Mutating a minibinder against an Actinomycetes protein

The target is a pyridoxamine 5'-phosphate oxidase N-terminal domain-containing protein from Actinomycetes.

Target sequence: MHETPDELRELQTLLDASLSRSTDHLRSIISSDNTVGAAQLVDILTGMRVLALSTVTASGEPRISAVDGHFLHGKWVFGTARAAAKARHLAARPAASVAHIQGEELGVFTHGTVEILNPLDGPRADDWPELVAHFKTIYGDDAFDWDAEVVYYRLHPHWMTVFAPNSAQSR

Starting binder sequence: MFKELIEIIGPDDLLADVLIFRLLFVHKNSKGMSKEELLEEVRKQAKKFGQDNEEKVKKLFEVLDKRR

Predicted complex (target, then binder):
Amino acid sequence: MHETPDELRELQTLLDASLSRSTDHLRSIISSDNTVGAAQLVDILTGMRVLALSTVTASGEPRISAVDGHFLHGKWVFGTARAAAKARHLAARPAASVAHIQGEELGVFTHGTVEILNPLDGPRADDWPELVAHFKTIYGDDAFDWDAEVVYYRLHPHWMTVFAPNSAQSR
Amino acid sequence: MFKELIEIIGPDDLLADVLIFRLLFVHKNSKGMSKEELLEEVRKQAKKFGQDNEEKVKKLFEVLDKRR
């Protein structure tokens, strides 16, 4: 998928705002030489990326699990079995974080709130048909009981930071 | 096919999603593989995630093979 100019501007605003609201220490670490802007970021995140997903249990304990992440229109989209513990956590507490980390060369860190894209007993997200078509190109036409077994989320970010110390080489 | 795969693998919250989606990649690319080639690719993916009990591997293979 190709992000629109408005989506790129929104993503750039998020990246800038996240750094401006950060501690002096984080701003001393993230510089123009070791981060990327929105246009580079969408290129870097093309295709599926495995994410570490953080969710919170009823007792307030964090949990980490892996999901296939798809960075689409400036936001992470991922799915899981409706029966999974992470699905129960997110239904009760939609605050979530994800990270995509490649050794010491790339870190993409996002905090936000999930939206359910395909609820069982309500309307689908407006772009759900587009998302299904996209996922069929990746996973095959016959792969999913799309609404019966798998719940999909879009993570709405309120904070996002990228560490990319060799950004020209990491492209 | 997702339902059948998750029933075999279990809804383990750590890595089950990733293995299932990798098996979907395998299935999409399985046209032209012999049954032996598909079984070995299923075994390889299952081994990465500690799910390579042979009874389980055979069940996963059968789900993918019958849907080719």
């Amino acid at each position: 998928m190709h992000e629109t100019p408005d989506e790129l501007r929104e993503l750039q605003t998020l990246l800038d705002a996240s750094l401006s609201r950060s501690t002096d220490h984080l701003r001393s670490i993230i510089s123009s030489d070791n981060t990327v802007g929105a246009a580079q970021l969408v290129d870097i995140l093309t295709g599926m990326r495995v994410l570490a997903l953080s969710t919170v249990t009823a007792s307030g304990e964090p949990r980490i699990s892996a999901v296939d992440g798809h960075f689409l229109h400036g936001k992470w989209v991922f799915g899981t079995a409706r029966a999974a513990a992470k699905a129960r956590h997110l239904a009760a507490r939609p605050a979530a974080s994800v990270a995509h980390i490649q050794g010491e060369e790339l870190g993409v860190f996002t905090h936000g709130t999930v939206e359910i894209l395909n609820p069982l007993d309500g309307p689908r997200a407006d772009d759900w048909p587009e998302l299904v078509a996209h996922f069929k190109t990746i996973y095959g036409d016959d792969a999913f009981d799309w609404d019966a077994e798998v719940v999909y989320y879009r993570l709405h970010p309120h904070w996002m930071t990228v560490f990319a110390p060799n950004s020209a080489q990491s492209r | 096919m997702f339902k059948e795969l998750i029933e075999i693998i279990g809804p383990d919250d750590l890595l089950a999603d990733v293995l299932i989606f990798r098996l979907l990649f395998v299935h999409k690319n399985s046209k032209g593989m012999s049954k032996e080639e598909l079984l070995e690719e299923v075994r390889k993916q299952a081994k990465k995630f500690g799910q390579d009990n042979e009874e389980k591997v055979k069940k996963l293979f059968e789900v993918l093979d019958k849907r080719r």

Every structure and outcome here reflects how a prediction model sees the interface, and none is a laboratory measurement.

Candidate 1. With Phe2Gln, in the binder's first helix, the modelled interface deteriorates. The phenyl ring lies against target Ala81, Phe144, Glu149 and Val150, whereas glutamine keeps only Phe144 and Val150. The position's backbone hydrogen bond also moves from target Ala143 to Asp145. This largely nonpolar patch probably suits a ring better than an amide. The starting design remains the current lead.

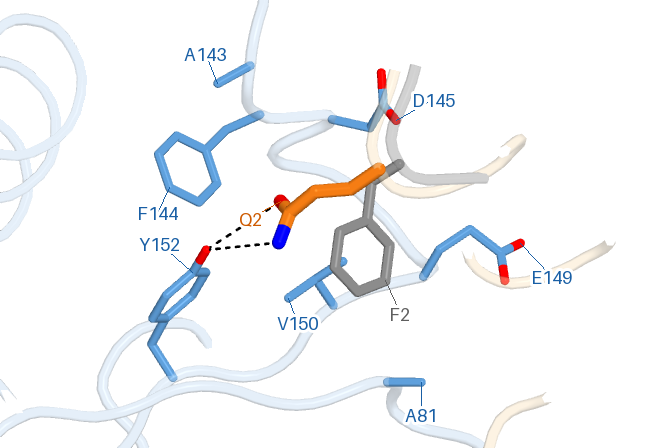
Phe2Gln, with the old side chain in gray, the new one in orange and target residues including Ala81, Phe144 and Val150 in blue. These views use one predicted model apiece and draw its polar contacts as dashes; some don't hold up in repeat predictions, and the text doesn't count them.

Candidate 2. Phe21Arg, in the second helix, improves the modelled interface greatly and gives a new current lead. Arginine preserves the ring's contacts with target Asp68, Tyr139 and Phe144 and adds a hydrogen bond to Tyr152. Its long stem seems to substitute for the ring while its tip reaches a polar partner. Elsewhere, binder Asp12 replaces Asp13 in bonding to the backbone of target Ala85.

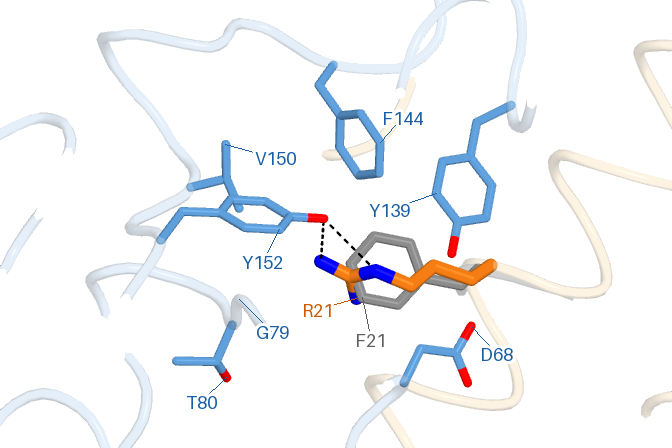
Phe21Arg among target Asp68, Tyr139, Phe144 and Tyr152.

Candidate 3. Lys28Leu, further along the second helix, is about level by the score and is not kept. Lysine donates a hydrogen bond to the backbone of target Thr137 and touches Gly140; leucine rests against Tyr139 instead. New nonpolar contacts, including those of binder Phe25 with target Met48 and Ile138, may offset the lost bond.

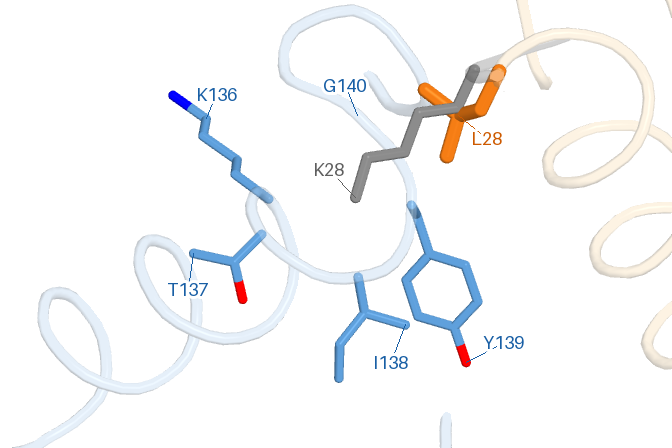
Lys28Leu beside target Thr137, Tyr139 and Gly140.

Candidate 4. Leu15Val, in the loop between the first two helices, leaves the modelled interface essentially unchanged, and the current lead stands. Both side chains only graze target Ala66, so there is apparently little to lose by shortening this one.

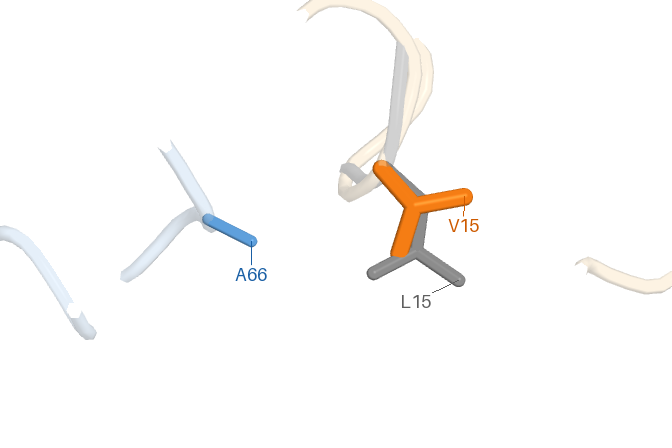
Leu15Val near target Ala66.

Candidate 5. Leu24Phe, in the second helix, is predicted to stabilize the complex and joins Arg21 in the current lead. Leucine touches target Tyr139, Ala143 and Phe144, while phenylalanine keeps Ala143 and trades the others for Trp146. Reaching that aromatic side chain with a larger ring may account for the gain.

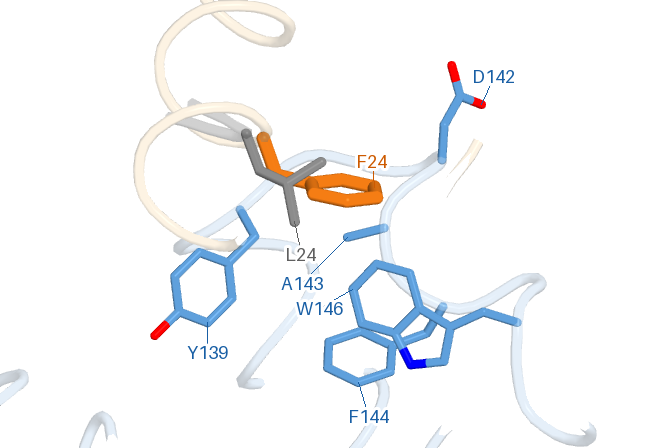
Leu24Phe with target Tyr139, Ala143, Phe144 and Trp146.

Candidate 6. Arg21Lys is far inferior by the score, so arginine stays. In the current lead, it forms hydrogen bonds to target Tyr152 and the Gly79 backbone. Lysine lies against target Asp68, Tyr139 and Phe144 but makes neither bond, and binder Phe24 loses target Trp146. Positive charge alone appears insufficient; arginine's flat guanidinium group, with its several donors, is probably what suits this site.

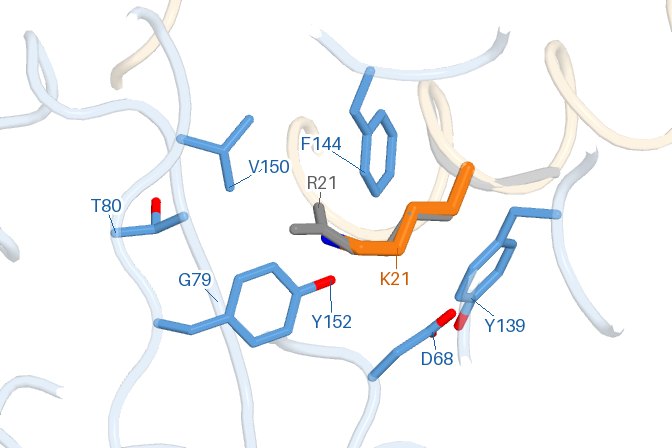
Arg21Lys among target Asp68, Gly79, Tyr139 and Tyr152.

Candidate 7. The loop mutation Leu14Ile makes no appreciable difference to the score and is not carried forward. Isoleucine adds a contact with target Ser65, and both residues form a backbone-to-backbone hydrogen bond with target Ala66. That bond uses no side-chain atoms, which may explain the tolerance.

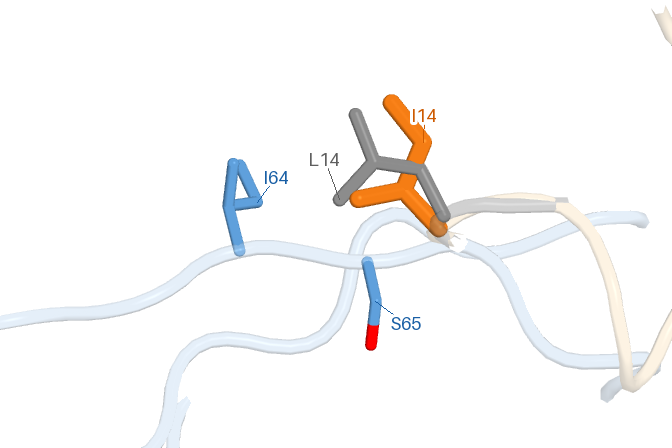
Leu14Ile next to target Ile64 and Ser65.

Candidate 8. Asp17Glu, early in the second helix, is predicted to destabilize the complex and is dropped. Both acids touch target Val67 and hydrogen-bond to Thr80. Glutamate gains a bond to the target's Ala81 backbone but loses the salt bridge to Lys86, and binder Arg21 loses its bond to target Gly79. The extra methylene plausibly puts the same charge in a less useful place.

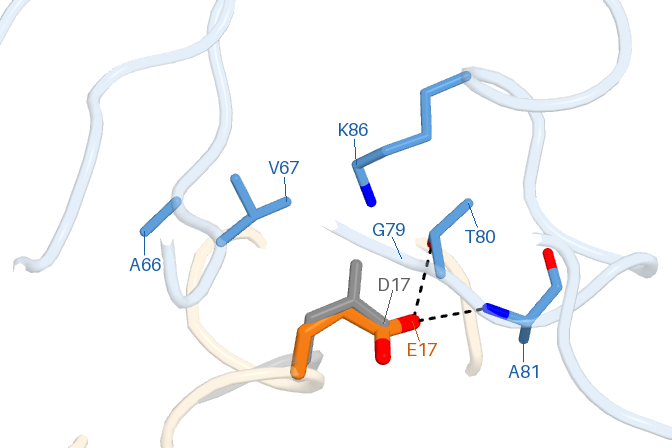
Asp17Glu with target Val67, Thr80, Ala81 and Lys86.

Candidate 9. The modelled interface deteriorates with Lys28Asn, leaving the current lead in place. Asparagine retains contact with target Tyr139 and Gly140 but bonds to the backbone of Ile138 instead of Thr137. The shorter, neutral side chain may be a poorer partner for this end of a target helix.

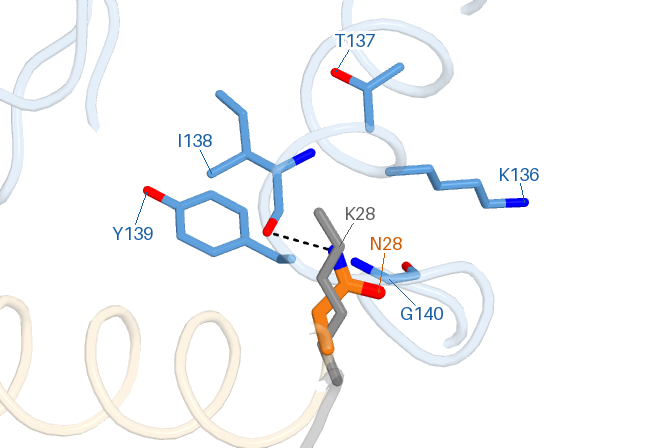
Lys28Asn alongside target Thr137, Ile138, Tyr139 and Gly140.

Candidate 10. By the score, Lys28Arg is inferior to the current lead and is set aside. Arginine bonds to the backbones of both target Thr137 and Ile138, yet gives up lysine's packing against Tyr139 and Gly140. Binder Phe24 also shifts from target Ala143 to Tyr139. The additional hydrogen bond apparently fails to compensate for the altered packing.

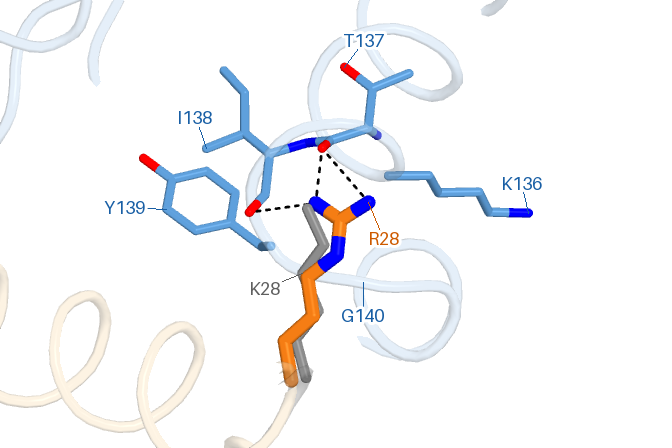
Lys28Arg near target Thr137, Ile138, Tyr139 and Gly140.

Candidate 11. Lys28Glu is predicted to destabilize the complex, and lysine is retained. Glutamate touches only target Gly140, losing Tyr139 and the bond to Thr137. A carboxylate cannot donate a hydrogen bond to a backbone carbonyl, and it seems to lack the compensating nonpolar contact that leucine offers.

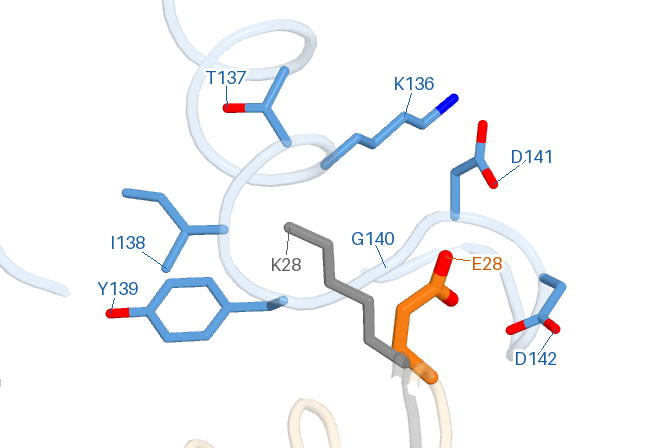
Lys28Glu with target Thr137, Gly140, Asp141 and Asp142.

Candidate 12. With Arg21Val, the modelled interface deteriorates sharply, and the mutation is discarded. Valine still touches target Asp68 and Tyr139 and adds Met48, but its short, nonpolar side chain cannot bond to Gly79 or Tyr152. Together with the phenylalanine and lysine results, this suggests that arginine's hydrogen bonding is what sets it apart.

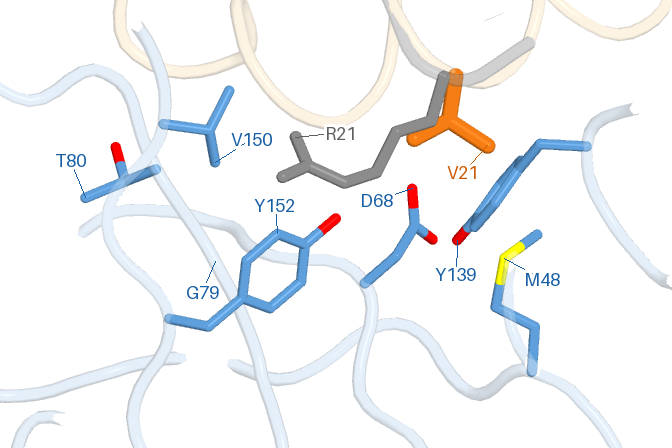
Arg21Val among target Met48, Asp68, Gly79 and Tyr152.

Candidate 13. Phe25Ile, in the second helix, is superior by the score, so the current lead now carries Arg21, Phe24 and Ile25. Phenylalanine only brushes target Ile138 and Tyr139, whereas isoleucine settles against both and against Met48. The smaller, branched side chain seems to fit this hydrophobic patch more closely.

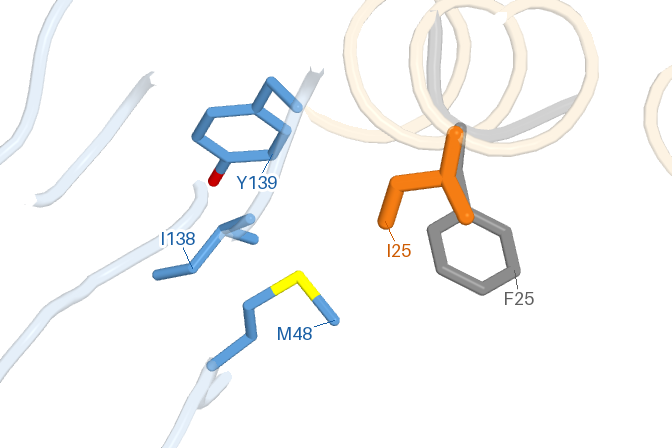
Phe25Ile beside target Met48, Ile138 and Tyr139.

Candidate 14. Phe24Asp is predicted to destabilize the complex substantially and is not adopted. Aspartate touches target Tyr139 in place of Ala143. Binder Arg21 also loses its bond to target Gly79, and binder Ile25 loses target Met48. Placing a carboxylate on this mostly nonpolar surface, near target Asp142, is probably costly and may unsettle the neighbouring contacts.

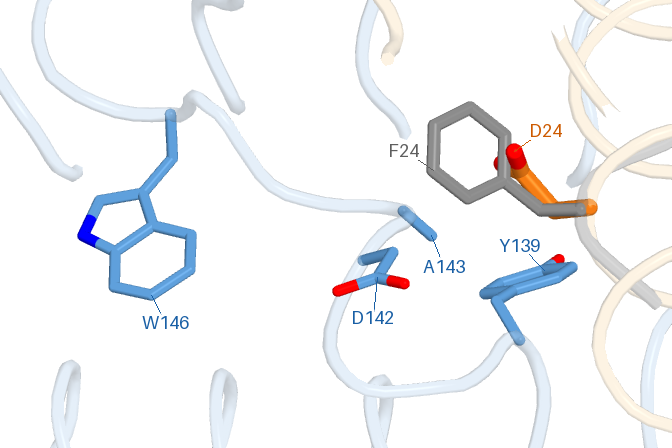
Phe24Asp with target Tyr139, Asp142, Ala143 and Trp146.

Candidate 15. Phe24Leu leaves the modelled interface about as good as before, and the current lead keeps phenylalanine. Here the ring touches only target Ala143, while leucine meets Tyr139, Ala143 and Phe144. The ring's advantage in candidate 5 therefore does not recur alongside binder Ile25. Its contact with target Trp146 is now absent, though that does not establish the cause.

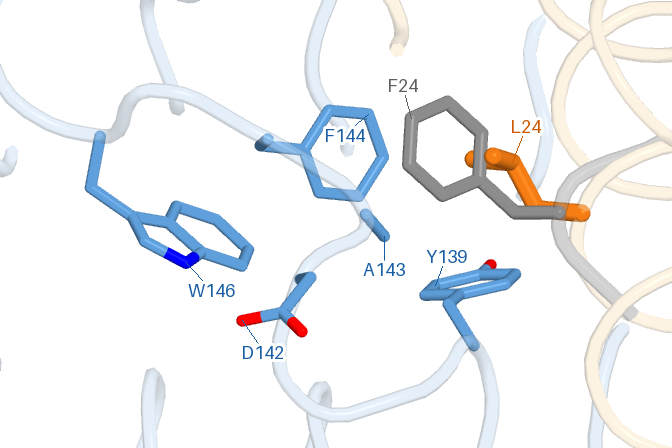
Phe24Leu near target Tyr139, Ala143, Phe144 and Trp146.

Candidate 16. The score holds roughly steady with Lys31Ser, in the loop after the second helix, and the mutation is not kept. Neither residue makes a lasting contact with the target, which probably explains the result. Binder Phe24 loses target Ala143 at no evident cost.

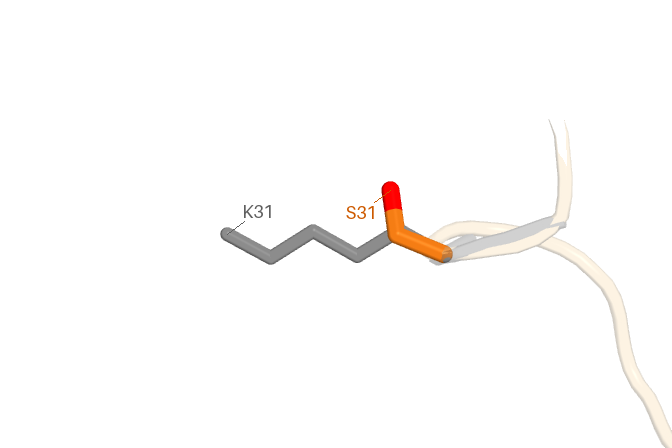
Lys31Ser, with no target residue close enough to be drawn.

The best design overall is candidate 13, Phe21Arg + Leu24Phe + Phe25Ile. It is far superior to the start by the score, and its interface is predicted with confidence.

Final binder sequence: MFKELIEIIGPDDLLADVLIRRLFIVHKNSKGMSKEELLEEVRKQAKKFGQDNEEKVKKLFEVLDKRR

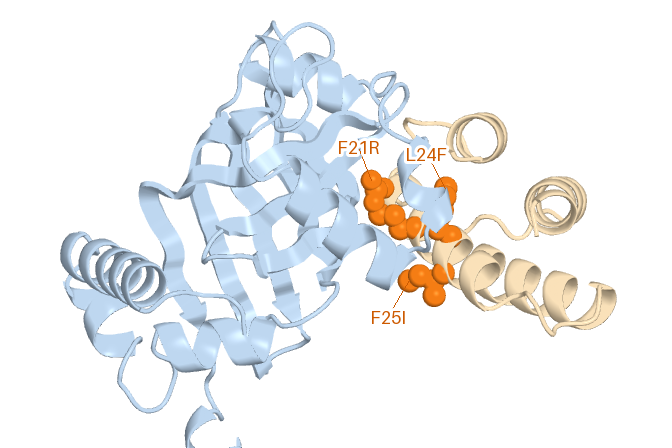
The final complex, with the target in pale blue, the binder in pale orange and the side chains from Phe21Arg + Leu24Phe + Phe25Ile as orange spheres.

Against this target, the predictions favor a binder whose second helix combines precisely placed polar groups with nonpolar packing. The strongest preference is for arginine at binder position 21, reaching target Tyr152 and the Gly79 backbone; phenylalanine, lysine and valine all fall far short. Position 17 favors aspartate, paired with target Thr80 and Lys86. Position 25 favors isoleucine over phenylalanine against target Met48, Ile138 and Tyr139. Position 24 suits a hydrophobic residue beside target Ala143, with phenylalanine and leucine comparable once Ile25 is present, and position 28 accepts lysine or leucine. In the first helix, phenylalanine at position 2 covers target Ala81 and Val150.

The final model also includes the backbone bond from binder Leu14 to target Ala66, binder Val18 against target Val50, Ala66 and Val67, and a salt bridge from binder Arg22 to target Asp68, although positions 18 and 22 are untested. The mutations tried at binder loop positions 14, 15 and 31 matter little. The predictions disfavor glutamine at 2, aspartate at 24, and asparagine or glutamate at 28. They also caution against assuming that a mutation is safe because it preserves charge: Asp17Glu, Arg21Lys and Lys28Arg each make the modelled interface deteriorate.